Designing a minibinder against a cyanobacterial glutathione S-transferase

The target is glutathione S-transferase 3 from Cyanobacteriota: MKLYYIPTTRAVRPRWILEELGISYELVYVTMAMTQEPGYEKLHPHRKVPVLVDGDIIMFESAAICAYLADKFPEKQLAPSPTSAARSYYYQWLFYASLTLEAPVEQFMFNVLPNLPEKLLPQKEKTKVPAEEALIWFNKVAQPLNELLKTQTYLVDNRFSAADVVTGGVLVWALRLGMLSENSPVKDYVQQLMERPALKKADEDFYARKLT

The starting design is a 93-residue minibinder: VSDSDDEGSAEFTLDLDEDDVIDDVLAKVKKKLKEYGFNVPTVNLFLNFLDSDDPDEPDAEIAVTFKNGNDGKMYVADVFVYGTKAKVYARKL

This is the structural model for those sequences.
């Protein structure tokens, strides 16, 4: 099993769930130059990371990879049973993270990193939502999570799952961009997730990399 | 110089040590921002590593966000690393 990985990207999220599972995998460090080499499009049609290779399976989308891995190892209980009532809320929060929560975080990020190379972010818009508007938007879509996390440690059945990995991955970005209010349940939630040994391992390059 | 006080922006360079890691760079950025008159109680950091052989491109880009205590607004210091030098551009978001 191989994970194609660039530090500090969405690829941290699949790496995080692999560490939570405690299984053997090969971490393939990808450079921007590697993504431009002939044949990389066979791994990812848009030349991005993450990519998971598991035997004959070659798949992308960080949330899809997390969900796939959670269901591949059901004994690790990183997803509720497919027939349980909890499975409905697991799907809800898993898709909410990628489809609703991440959008304003990404727009705020474009205001923070306006000069990313076109080939690294070919979808980078010349026009984007202003930072203040993106923050208002984020606070609106974070509200259901803030309500839920007043009384729960984790999103689904108060048990850690891949829904927390995908949601937590988005919220780590929001935290690092300065988008989270000091006393919000969402801030407390992501900070306790960051204490998990698996996330510390998955995101080790953030803390240890020399810049010179 | 105090150009940032009138426009809410600043531009400066930093000298980095060969062994500097993230926390070292953050401390230098925070100190320099205070010298330019920003009120920087805490900073948040987002990394974007660039790996280029082109000497005209940065080795890394770091975004340091903060809430400026002077006006309560969000700011960013864009940090572009070139070997042991960094160019920093602070602006209101």
């Amino acid at each position: 099993m191989k994970l194609y990985y660039i530090p500090t990207t969405r690829a941290v999220r699949p790496r995080w769930i692999l560490e939570e599972l405690g299984i053997s995998y090969e971490l393939v460090y990808v450079t921007m130059a590697m993504t431009q080499e002939p044949g990389y499009e066979k791994l990812h049609p848009h030349r991005k990371v993450p990519v998971l290779v598991d035997g004959d399976i070659i798949m992308f989308e960080s949330a899809a990879i997390c969900a796939y891995l959670a269901d591949k190892f059901p004994e690790k209980q990183l997803a509720p049973s497919p027939t349980s009532a909890a499975r409905s809320y697991y799907y809800q929060w898993l898709f909410y993270a990628s489809l609703t929560l991440e959008a304003p975080v990404e727009q705020f990020m474009f205001n923070v990193l306006p000069n990313l190379p076109e080939k690294l972010l070919p979808q980078k818009e010349k026009t984007k939502v202003p930072a203040e508007e993106a923050l208002i938007w984020f606070n609106k879509v974070a509200q259901p999570l803030n309500e839920l996390l007043k009384t729960q440690t984790y999103l689904v059945d108060n048990r850690f799952s891949a829904a927390d990995v995908v949601t937590g991955g988005v919220l780590v970005w929001a935290l690092r961009l300065g988008m989270l209010s000091e006393n919000s349940p969402v801030k407390d939630y992501v900070q306790q997730l960051m204490e998990r040994p698996a996330l510390k391992k998955a995101d080790e390059d953030f803390y240890a990399r020399k810049l010179t | 110089v105090s150009d940032s006080d009138d426009e809410g922006s600043a531009e400066f360079t930093l000298d980095l040590d060969e062994d500097d890691v993230i926390d070292d760079v953050l401390a230098k950025v925070k100190k320099k921002l205070k010298e330019y008159g920003f009120n920087v109680p805490t900073v948040n950091l987002f990394l974007n590593f660039l790996d280029s052989d082109d000497p005209d491109e940065p080795d890394a880009e770091i975004a340091v966000t903060f809430k400026n205590g002077n006006d309560g607004k969000m700011y960013v210091a864009d940090v572009f690393v070139y070997g042991t030098k960094a160019k920093v551009y602070a602006r209101k978001l």

Its second strand lies against the target, with binder F46 nestled among target M109, L113, W173, R176 and L177. The loop at binder positions 16 to 20 holds the target's tail, K210 to T212, while later strands reach target N111 to L113. Nothing here is measured: all structures and effects on binding are model predictions.

Each candidate modifies the best design so far, initially this one, and is compared with it. Substitutions are always in the binder.

1. Does F49→D + E61→V improve or spoil binding? F49, on strand 2, rests against target R209 and L211, and E61, on strand 3, against target L113. Result: neither, by prediction, so the starting design stays. D49 forms a salt bridge with target R209 and V61 meets target L116, but backbone hydrogen bonds to target L211 and R176 disappear, perhaps cancelling any gain.

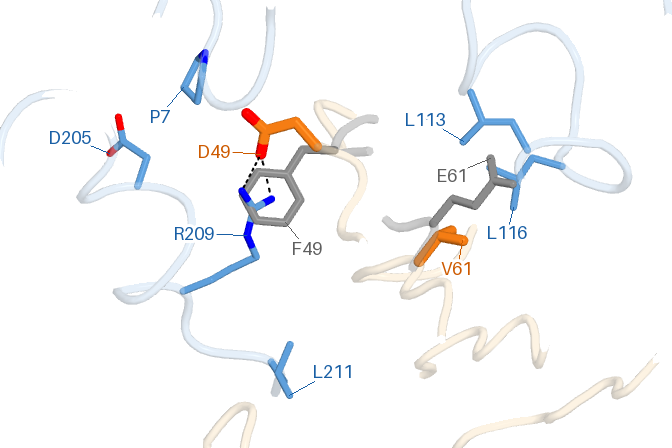
F49→D + E61→V near target L113, L116, R209 and L211, with old side chains gray, new ones orange and target residues blue. Each close-up shows one of several predicted models, with close polar atoms joined by dashes; a bond that most other predictions lack is treated as absent in the text.

2. Would you keep N48→L + F49→Y or drop it? N48 only grazes target L113 and L116, while F49 lies on target R209 and L211. Result: keep it; predicted binding improves, making this the best design so far. L48 settles against target L116. Y49 retains the old contacts, adds target P7 and T8, and hydrogen-bonds to the backbone of target D205. A ring with a hydroxyl plausibly suits this partly polar spot, though either substitution could be responsible.

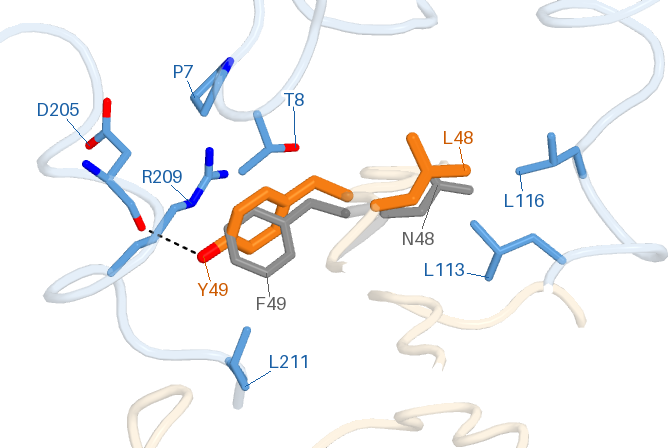
N48→L + F49→Y beside target P7, T8, L116, D205 and R209.

3. Does binding go down after F46→Y + L48→Q? F46 fills the largely hydrophobic pocket around target M109 and W173, and L48 touches target L116. Result: yes, it is predicted to fall, and the pair is dropped. Y46 stays in the pocket and hydrogen-bonds to the backbone of target T8, while Q48 leaves L116. Burying a hydroxyl may be costly, as may losing the leucine contact.

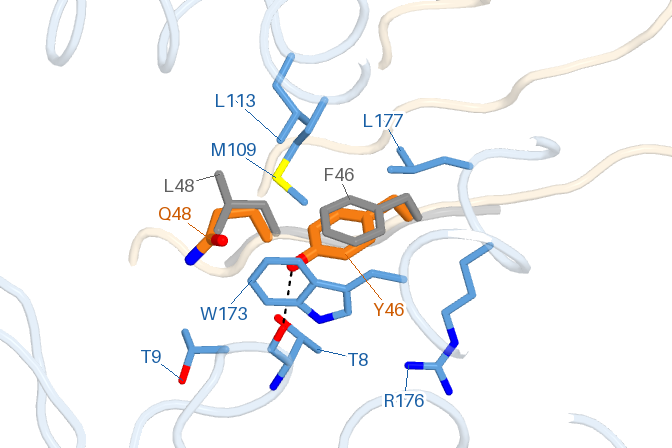
F46→Y + L48→Q with target T8, M109, L113, W173 and L177.

4. Does L47→M + L48→F help or hurt? L47 sits against target T8, F206 and L211, and L48 against target L116. Result: it seems to do neither in the model, and is set aside. M47 keeps F206 and its backbone bond to T8 but loses the other packing, while F48 spreads across target T9, L116 and L120. The changes may offset each other.

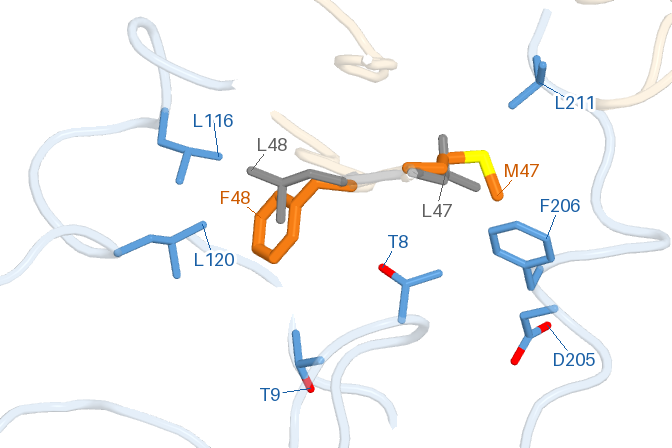
L47→M + L48→F near target T8, L116, L120, F206 and L211.

5. Is L45→G + T84→S one to keep? L45, on strand 2, leans on target F206 and shares a backbone hydrogen bond with target R176; T84, in a loop, skims target T212. Result: keep it; computed binding improves, and this becomes the best design so far. G45 preserves the backbone bond, and binder I22 moves from target L211 onto F206. Removing the leucine may let the binder seat better, although S84, still peripheral, could contribute.

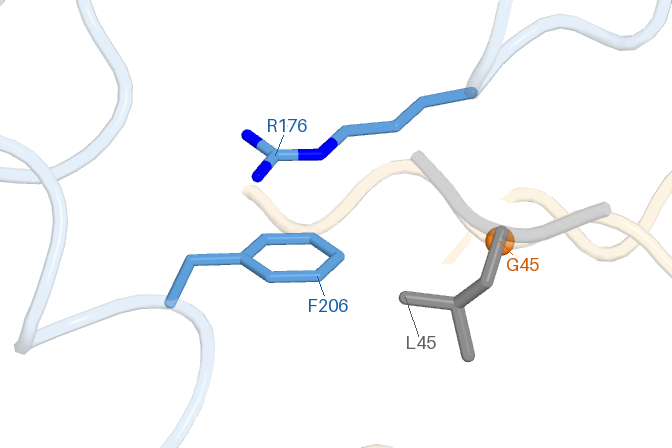
L45→G beside target R176 and F206.

6. Does binding weaken with F46→L + D51→E? F46 occupies its pocket, and loop residue D51 forms a salt bridge with target R209. Result: yes, predicted binding weakens, so both are discarded. E51 keeps the bridge, but L46 no longer reaches target L113 or W173. An underfilled pocket is the likelier cause.

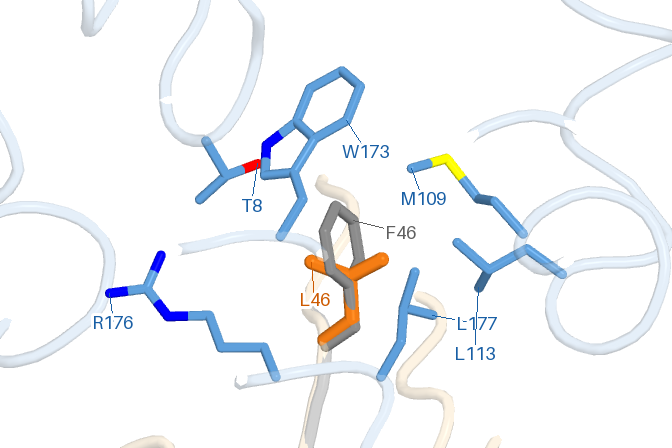
F46→L among target M109, L113, W173, R176 and L177.

7. Will D19→E + L50→Y improve or spoil things? D19 pairs with the charge of target K210, and loop residue L50 brushes target M32 and P117. Result: neither is predicted, and the best design so far stands. Y50 rests on P117, while E19 touches K210 without the salt bridge, possibly an even trade.

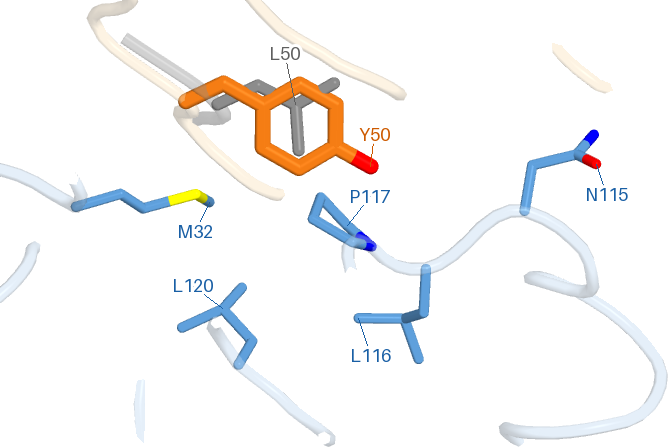
L50→Y near target M32, L116 and P117.

8. Should L48→V + E61→N stay or go? L48 contacts target L116, and E61 target L113. Result: either way, modelled binding hardly shifts, so neither is adopted. V48 still reaches L116, and N61 retreats to a faint touch on L113. The glutamate's contact appears dispensable.

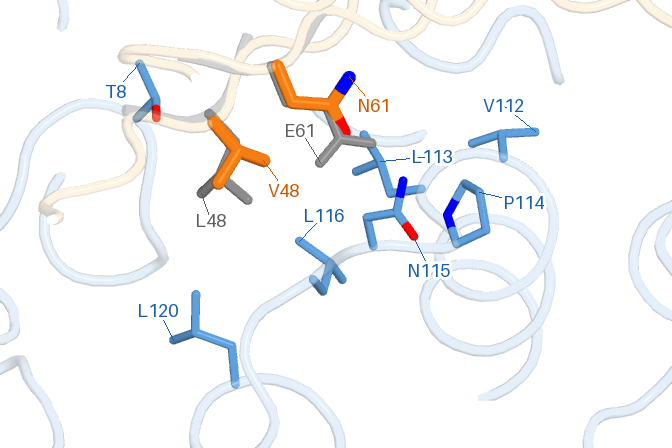
L48→V + E61→N beside target L113 and L116.

9. Does binding drop after I22→M + R91→M? I22, on the first helix, meets target F206, and R91, on strand 5, hydrogen-bonds to the backbone of target N111. Result: no, it is predicted to stay level, and nothing carries forward. M22 offers F206 a similar nonpolar surface. M91 has no lasting target contact, suggesting that the arginine's bond adds little.

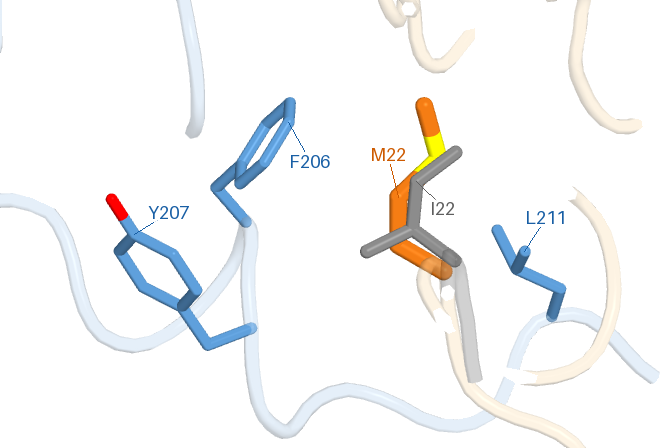
I22→M near target F206, Y207 and L211.

10. Is D19→N + L48→M a help or a hindrance? D19 makes its salt bridge to target K210, and L48 lies on target L116. Result: neither, in the model, so the pair is left behind. N19 hydrogen-bonds to K210, apparently an adequate replacement for the charge. M48 only skims L116, so close packing there seems optional.

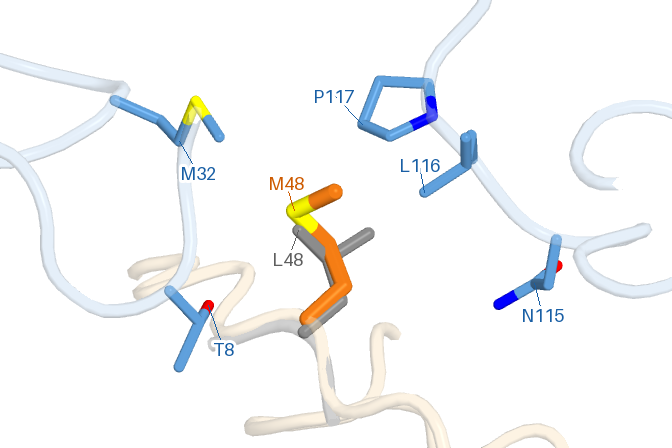
L48→M with target T8, L116 and P117.

11. Would you keep L47→M + L50→Q? L47 touches target F206 and L211 and bonds through its backbone to target T8; L50 lightly touches target M32 and P117. Result: predicted binding is much the same either way, and the design stays unchanged. M47 retains only F206, and Q50 remains marginal. Binder Y49 gives up its bond to target D205 but gains a backbone bond to T8, which may compensate.

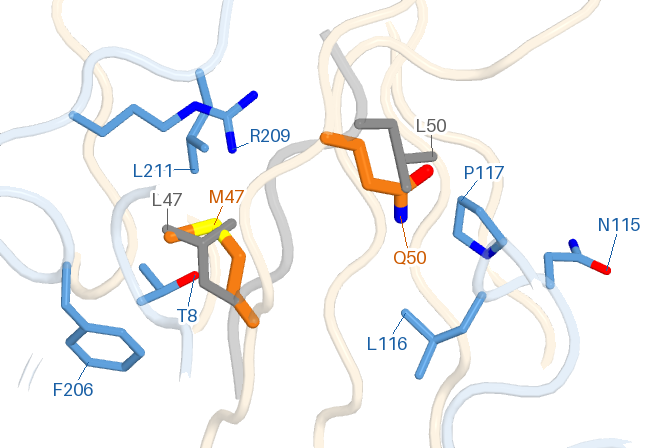
L47→M + L50→Q near target T8, P117, F206 and L211.

12. Does G45→A + A63→P lower binding? G45 bonds to the backbone of target R176, and A63, on strand 3, faces target V112 and L113. Result: no, computed binding holds steady, and neither is retained. Both new residues keep those contacts, probably because they are compact enough to fit.

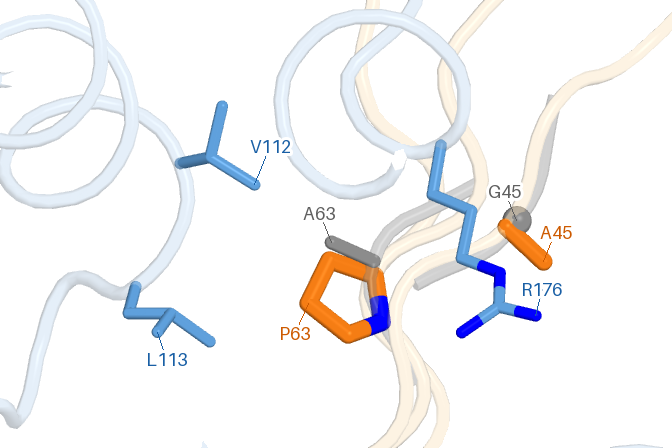
G45→A + A63→P beside target V112, L113 and R176.

13. Does D19→N + N44→Y tend to improve or spoil binding? D19 pairs with target K210, and N44, on strand 2, lies against target R176 and G178. Result: neither is predicted, so the best design so far remains. N19 again hydrogen-bonds to K210. Y44 adds packing on target L175 and hydrogen bonds to target E182 and K187. The contacts do not explain why this brings no gain.

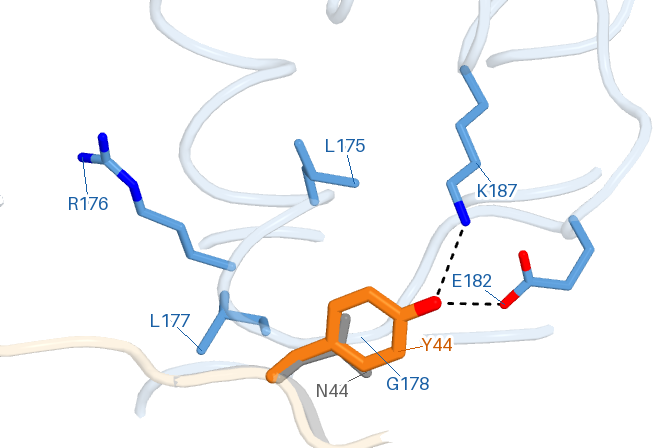
N44→Y with target L175, R176, G178, E182 and K187.

14. Keep or drop D17→S + G45→E? Loop residue D17 grazes target T212, and G45 meets target R176 backbone to backbone. Result: drop it; predicted binding suffers. S17 stays peripheral, while E45 keeps the backbone bond and presses on target F206, as leucine did. Bulk or charge beside that ring is the probable cost, though the substitutions are not separated.

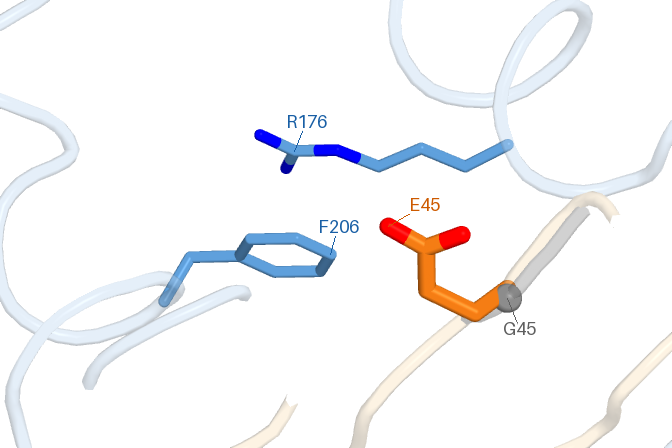
G45→E beside target R176 and F206.

15. Does binding go down with E61→D + A63→K? E61 touches target L113, and A63 target V112 and L113. Result: yes, it falls in the model, and both are rejected. D61 loses contact, K63 lies on the same hydrophobic pair, and binder positions 47 to 49 shed some packing. Since valine and asparagine are tolerated at 61, the long, charged lysine is the stronger suspect.

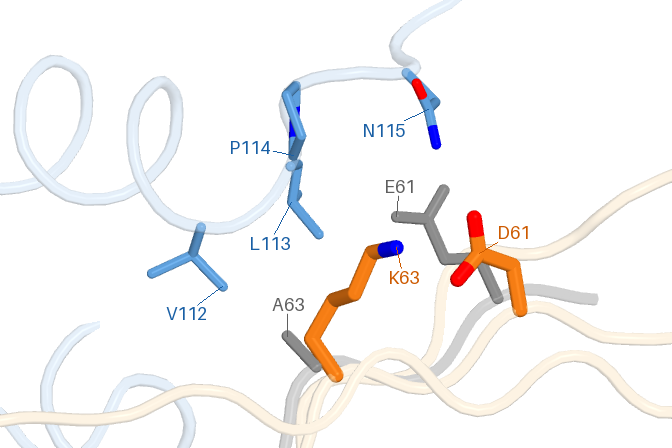
E61→D + A63→K near target V112, L113 and P114.

16. Does L50→N + D78→Y improve or spoil binding? L50 skims target M32 and P117, and D78, on strand 4, skims target V112 and P114. Result: it is predicted to spoil it, and is dropped. Y78 packs against V112 and P114 and hydrogen-bonds to the backbone of target N111, while N50 disengages. Binder Y49 loses target P7 and binder E61 loses target L113, hinting at an unfavorable shift, but the cause is unclear.

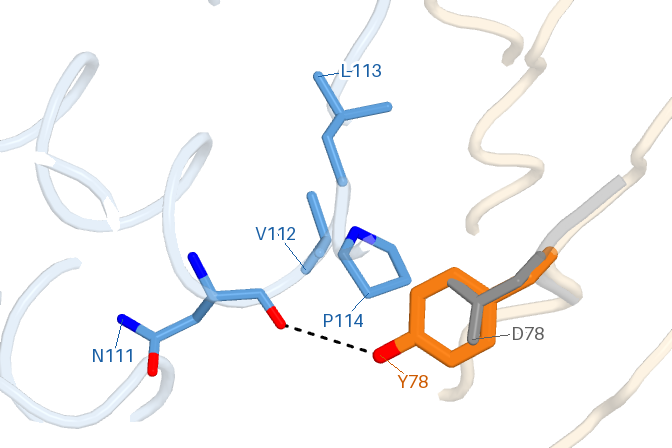
D78→Y with target N111, V112, L113 and P114.

The best design overall is candidate 5, carrying L45→G + N48→L + F49→Y + T84→S. It has a confidently modelled interface and is predicted to bind far better than the start.

Its sequence is: VSDSDDEGSAEFTLDLDEDDVIDDVLAKVKKKLKEYGFNVPTVNGFLLYLDSDDPDEPDAEIAVTFKNGNDGKMYVADVFVYGSKAKVYARKL

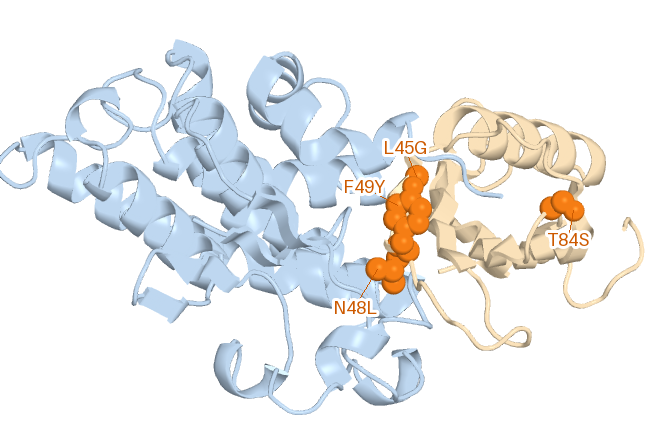
The final complex, with the target pale blue, the binder pale orange and side chains that differ from the start as orange spheres.

The predictions favor an interface carried by the binder's second strand, with the caveat that every substitution was tried in a pair. Position 46 prefers phenylalanine in the pocket of target M109, L113, W173, R176 and L177. Position 45 suits glycine or alanine, bonded through the backbone to target R176. Leucine or methionine at 47 covers target F206, various hydrophobic residues serve at 48 near target L116, and tyrosine at 49 spans target P7, T8, R209 and L211. Beyond that strand, position 63 suits a compact nonpolar residue, while 19 accepts an acid or an amide beside target K210.

The predictions argue against leucine or tyrosine at 46, larger side chains at 45, lysine at 63 and, less certainly, tyrosine at 78. Extra contacts around the rim, as at 44 and 50, bring no predicted gain in these candidates.